The binder covers a surface of Staphylococcus aureus thiol peroxidase built mostly from loops, where hydrophobic side chains lie among charged ones. It is a minibinder of 85 residues that meets this surface with helices 1 and 3.

Target: MTEITFKGGPIHLKGQQINEGDFAPDFTVLDNDLNQVTLADYAGKKKLISVVPSIDTGVCDQQTRKFNSEASKEEGIVLTISADLPFAQKRWCASAGLDNVITLSDHRDLSFGENYGVVMEELRLLARAVFVLDVDNKVVYKEIVSEGTDFPDFDAALAAYKNI

Starting binder: GEDMEFIKEAHKLLVKFEDKLLADDDDDDDDDDDEDIEELIKKIIELFKKYGIDVDVDEDDYEEVLIEFDEQLSSFMSYLFDGDS

The predicted pose of the binder on its target:
Amino acid sequence: MTEITFKGGPIHLKGQQINEGDFAPDFTVLDNDLNQVTLADYAGKKKLISVVPSIDTGVCDQQTRKFNSEASKEEGIVLTISADLPFAQKRWCASAGLDNVITLSDHRDLSFGENYGVVMEELRLLARAVFVLDVDNKVVYKEIVSEGTDFPDFDAALAAYKNI
Amino acid sequence: GEDMEFIKEAHKLLVKFEDKLLADDDDDDDDDDDEDIEELIKKIIELFKKYGIDVDVDEDDYEEVLIEFDEQLSSFMSYLFDGDS
């Protein structure tokens, strides 16, 4: 069980812990139009999965913009996953002027959060994290940010994504 | 703390609220048959008021109510997480 902090307060993570070298577990989340999306829907593509606690907050907004700006220079796909309601993600995308950003909602049953071990028990939100998956869905990079108000290591995550 | 518990409870109730808005003609709400959407709205208003957030909405416009609740929760989280208001 991983323990992190949020503004210095302790947070306990729930769910299955996965490691680099593992094959990534499946998930069922919702797109902005309430369609179900699974990991299999992105088969055959390398993936950068950016996980944020709440997309409308400042660090989450910047993380989403940074990964989508930098990772879009590569062939592959960038997914932003949070427990925000789908309409809130859609509103964020529209207000940011970023129609090509993929936001996926784990709000209903926390399928992604439980399967990837990133549910913040105290908040019912997802911890700040980054997972990079190769074309076979093998995890080549895993970062769970130890203080939830800090940015992830953008350079390390992007380097992992570029090298596969 | 109390602020984290508010966020957790508010998020749970908003998820339930959205589910009721979308599931009027579906049979996937078998464990909440007694609680209607108006009771849920009052429960959310009372929760927000307990934490110092007065939400002034037309309770008959359910989509506007959901949007306003989400905006208030997001503002609370932004204040708490980012240190900005």

All structures and binding changes here are computational predictions, and none has been observed experimentally. Each variant is compared with the parent sequence, meaning the best design so far.

## H11L and M77L

Assuming the binder acquires H11L and M77L, the complex is predicted to be far less stable. No reliable pose emerges, and the starting design stays the parent. There, H11 hydrogen-bonds to the backbone of the target's A83 and R124, while M77 rests on the target's S54. Leucine cannot make the histidine's bonds, a plausible cause, although M77L may contribute.

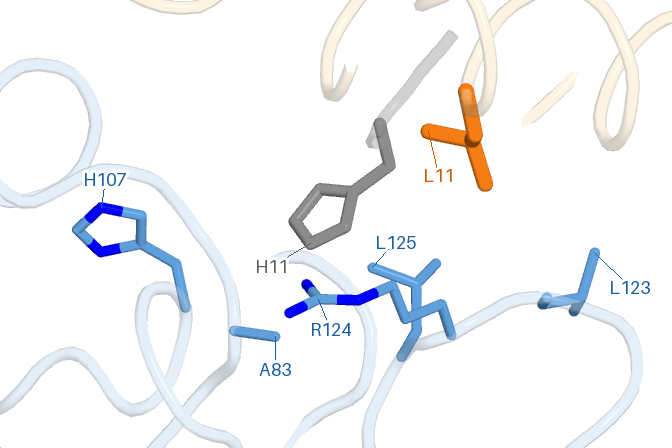
H11L beside the target's A83, H107 and R124, with the old side chain gray, the new one orange and target residues blue. Here and below, any dashes link polar atoms that lie close in one sampled model; some don't hold up in repeat predictions, and the text doesn't count them.

## D19I and S78K

With D19I and S78K, the model predicts a tighter binder. On helix 1, I19 trades a salt bridge with the target's R108 for packing against it, and the binder's E18 takes over the bridge. On helix 3, K78 lies against the target's T57, which serine only grazed. The gain may come from added packing while R108 keeps a charged partner. Both swaps enter the parent sequence.

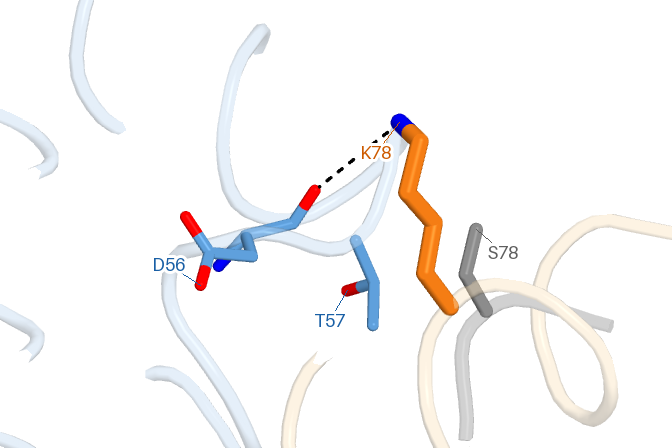
S78K beside the target's D56 and T57.

## E18L and L66S

Per the model, E18L with L66S probably impairs recognition severely. L18 still touches the target's H107 and reaches F87, but loses glutamate's hydrogen bond to H107, salt bridge to R108 and contact with L85. The small, polar S66 nearly lets go of the target's F87. Either loss could explain the drop, and neither swap is kept.

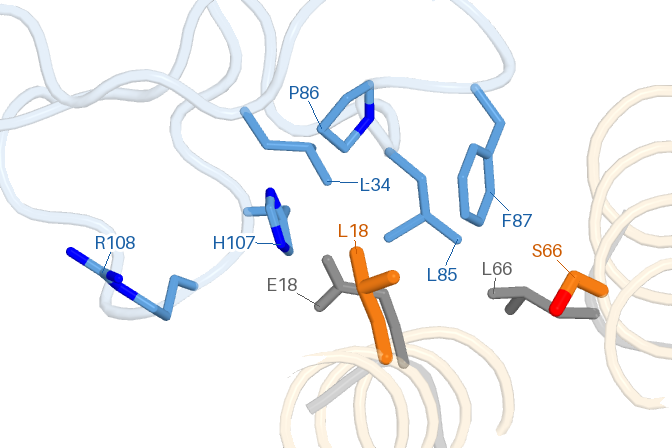
E18L and L66S near the target's L85, F87, H107 and R108.

## H11L and D70P

If the binder takes on H11L and D70P, the predicted complex is much less stable. With no dependable pose, we can only reason from the parent, which stays. Leucine again removes the hydrogen bonding of H11. Proline removes D70's salt bridge with the target's R91 and could also distort helix 3, so the blame cannot be assigned.

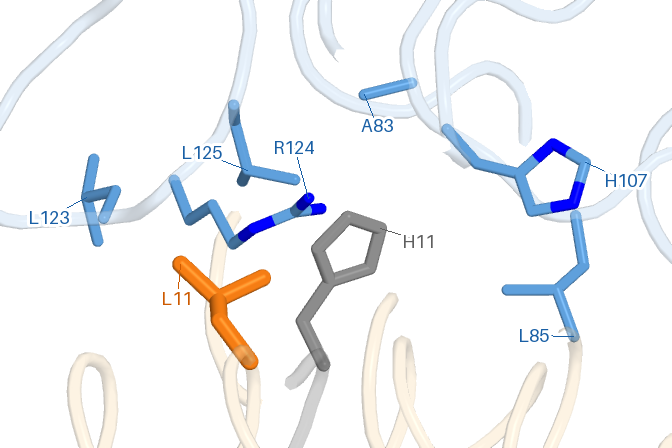
H11L, overlaid on the parent's pose, near the target's A83, H107 and R124.

## K12E and E71K

Here K12E and E71K are evaluated, and the result is a far looser binder in the model. K12 lay along the target's R124, whereas the shorter E12 hardly reaches it, despite the attractive charge. K71 gives up glutamate's salt bridge with the target's R91 and finds no lasting partner. The binder's D70 also slips off the target's L85. Both swaps are dropped.

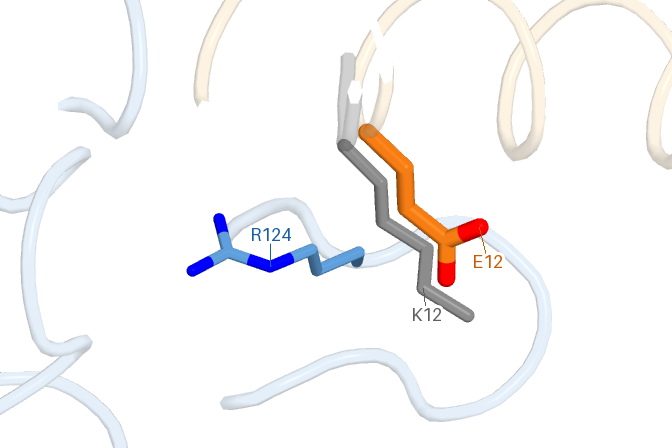
K12E beside the target's R124.

## E71K and L80F

The model suggests that E71K with L80F enhances recognition. L80 offered only a backbone hydrogen bond to the target's K7. F80 keeps it and sets its ring against the target's F6 and L123. K71 packs against R91 this time, without a salt bridge, and the binder's E18 and L22 gain contact with the target's F87.

The new hydrophobic packing is an attractive explanation, though neither swap is tested alone. E71K is evidently tolerable in this setting, which shifts suspicion for the previous result toward K12E. Both E71K and L80F join the parent sequence.

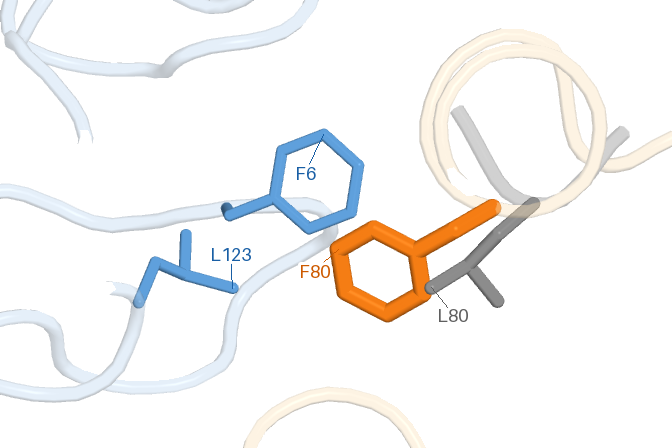
L80F beside the target's F6 and L123.

## K12E and V15T

Given K12E and V15T, the complex is expected to be far less stable. The model finds no convincing pose, and the parent stands. Its K12 packs against the target's R124, and its V15 against H107 and R108. Threonine keeps valine's shape but replaces a methyl with a hydroxyl, which may be costly to bury. K12E is already suspect, so either could be responsible.

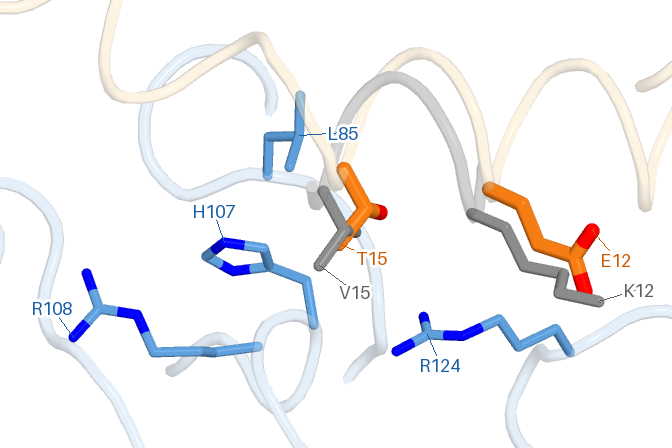
V15T and K12E near the target's H107, R108 and R124.

## V15T and S74Q

Pairing V15T with S74Q gives a much looser predicted binder. The pose is again uncertain, and neither swap is kept. On helix 3, the parent's S74 hydrogen-bonds to the target's R91, and glutamine may be too long to preserve that geometry. Still, V15T has now fared badly with different partners.

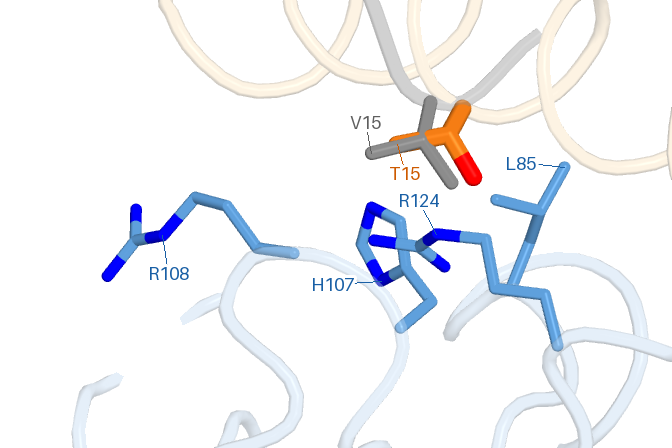
V15T near the target's L85, H107 and R108.

## V15D and S74W

According to the model, V15D with S74W probably damages recognition badly. No trustworthy pose results, and the parent is unchanged. Aspartate might seem to suit the target's R108, but it puts a charge where valine makes nonpolar contact. Tryptophan replaces a small hydrogen-bonding partner of the target's R91 with a bulky ring. Either could disrupt the fit.

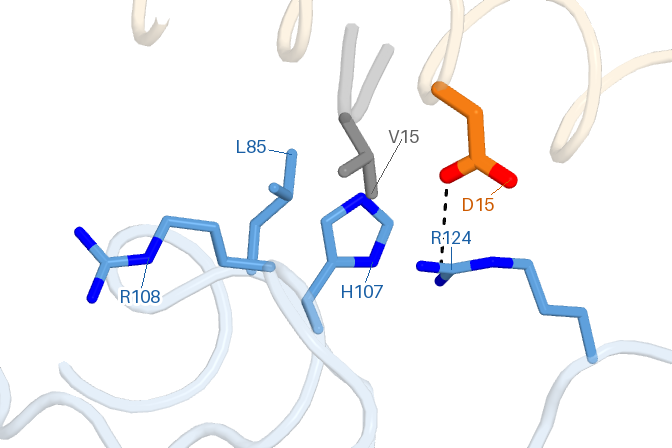
V15D near the target's L85, H107 and R108.

## V15T and S85N

Should the binder acquire V15T and S85N, the modelled complex is far less stable. It has no well-defined pose, and both swaps are set aside. The binder's S85 is a terminal loop residue with no persistent target contact, so this variant comes closest to isolating V15T. I infer that the patch at the target's H107 and R108 prefers a nonpolar partner at position 15.

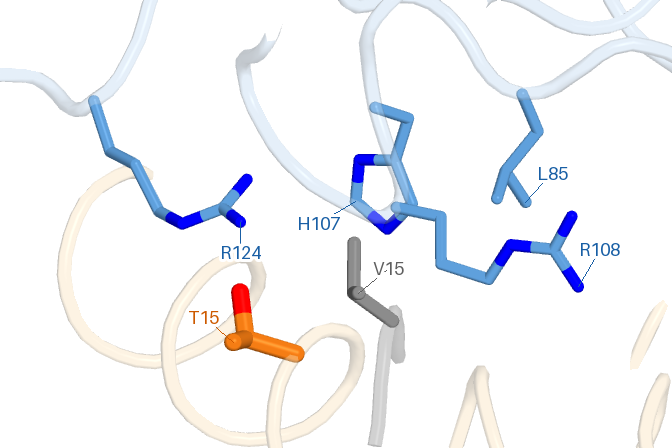
V15T beside the target's H107, R108 and R124.

## K12R and F80Y

The variant with K12R and F80Y is predicted to bind about as tightly as the parent, which is retained. R12 only brushes the target's R124. Y80 keeps the backbone bond to the target's K7 but loses the packing on F6 and L123. Meanwhile the binder's H11 and F81 pick up the target's L125 and S54, respectively, perhaps compensating. Close packing at positions 12 and 80 is therefore not indispensable.

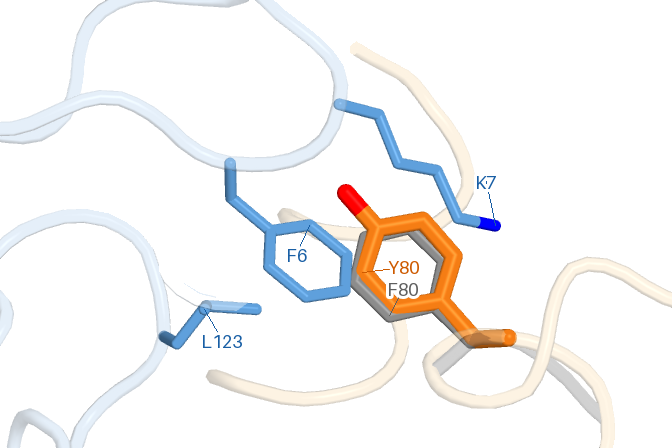
F80Y near the target's F6, K7 and L123.

## M4L and E18D

In the model, M4L with E18D probably weakens recognition greatly. No credible pose is found, so the parent stays. Its E18 packs against the target's L85, F87 and H107, hydrogen-bonds to H107 and pairs with R108. Aspartate keeps the charge but is a methylene shorter and may not span that network. Branched leucine could also fit the target's L123 less well than flexible M4.

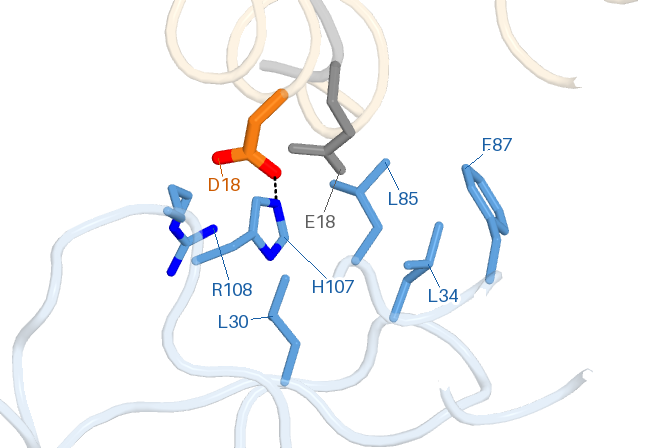
E18D among the target's L85, F87, H107 and R108.

## H11D and L22E

Assuming H11D and L22E are introduced, the complex should be far less stable by prediction. Its pose is unresolved, and neither swap is carried forward. Aspartate lacks the ring that H11 lays against the target's H107 and R124, and cannot ordinarily donate hydrogen bonds. Glutamate puts a charge where L22 meets the target's hydrophobic L34 and F87. Both look unfavorable, and their effects cannot be separated.

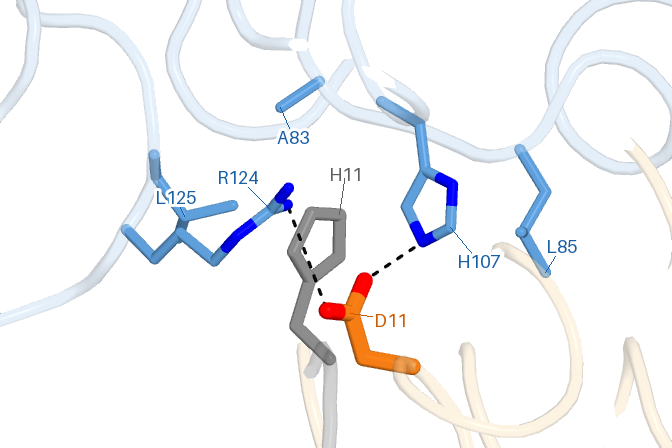
H11D near the target's A83, H107 and R124.

## F80Y and F81Y

Combining F80Y and F81Y yields a far looser binder in the model. No pose can be relied on, and the parent remains. Since F80Y was tolerated alongside K12R, F81Y is the likelier cause. F81 nestles among the target's F6, P53, T57 and L125, a largely nonpolar pocket that may have neither room nor a partner for a hydroxyl.

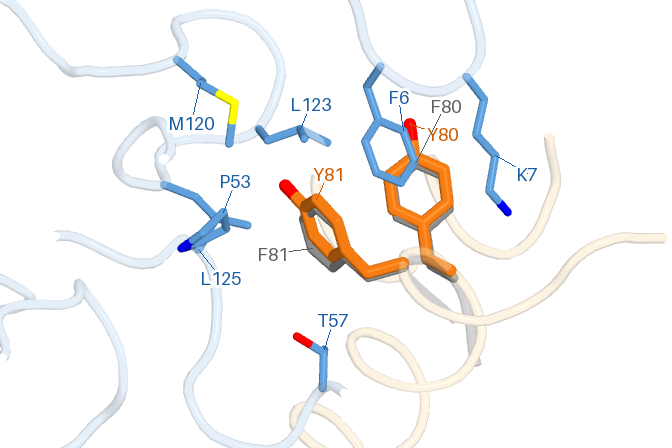
F81Y and F80Y near the target's F6, P53, T57, L123 and L125.

## D70N and F80M

Per the model, D70N with F80M probably impairs recognition. N70 reduces the salt bridge with the target's R91 to a hydrogen bond and packs on F87 instead of L85. M80 keeps the backbone bond to the target's K7 but leaves F6 and L123. The binder's E18 and L22 also lose touch with F87. Y80 shed the same packing as M80 without a net penalty, so the lost charge may matter, though that is not isolated. Neither swap is kept.

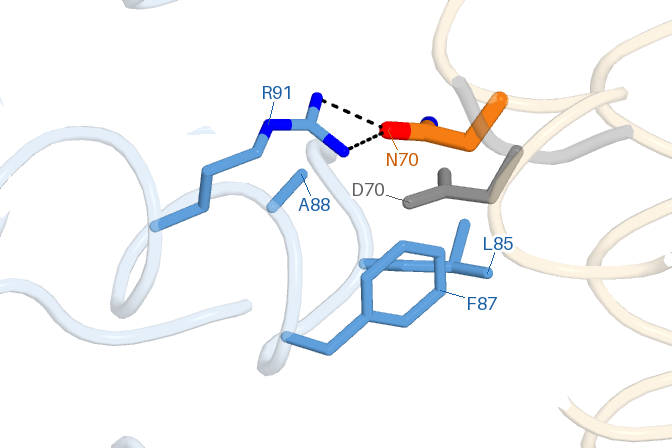
D70N near the target's L85, F87 and R91.

## What the target wants

The best design carries D19I, E71K, S78K and L80F, and is predicted to bind far better than the start, with a confidently modelled interface.

Final binder: GEDMEFIKEAHKLLVKFEIKLLADDDDDDDDDDDEDIEELIKKIIELFKKYGIDVDVDEDDYEEVLIEFDKQLSSFMKYFFDGDS

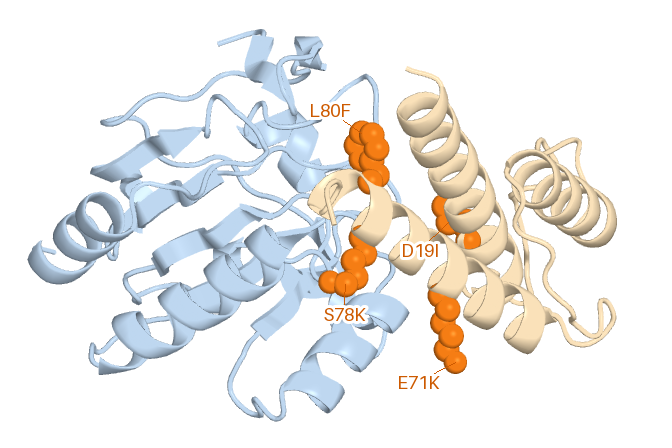
The final complex, with the target pale blue, the binder pale orange and the side chains that differ from the start as orange spheres.

On helix 1, the predictions favor histidine at 11 to hydrogen-bond with the target's A83 and R124, a small nonpolar valine at 15, and a full-length glutamate at 18 to reach the target's H107 and R108. Hydrophobic I19 and L22 extend this face toward the target's R108, L34 and F87, and position 12 accepts lysine or arginine.

On helix 3, they favor leucine at 66 against the target's F87, aspartate at 70 and serine at 74 to engage R91, and lysine at 78 along T57. Position 71 can do without its acid. Phenylalanines at 80 and 81 cover the patch around the target's F6, with 80 apparently the more forgiving.

The predictions argue against polar side chains at 15, replacing H11, shortening or neutralizing E18, acids at 12 or 22, and a hydroxyl on F81. Because every swap came with a partner, these preferences remain inferences, best supported at positions 11 and 15.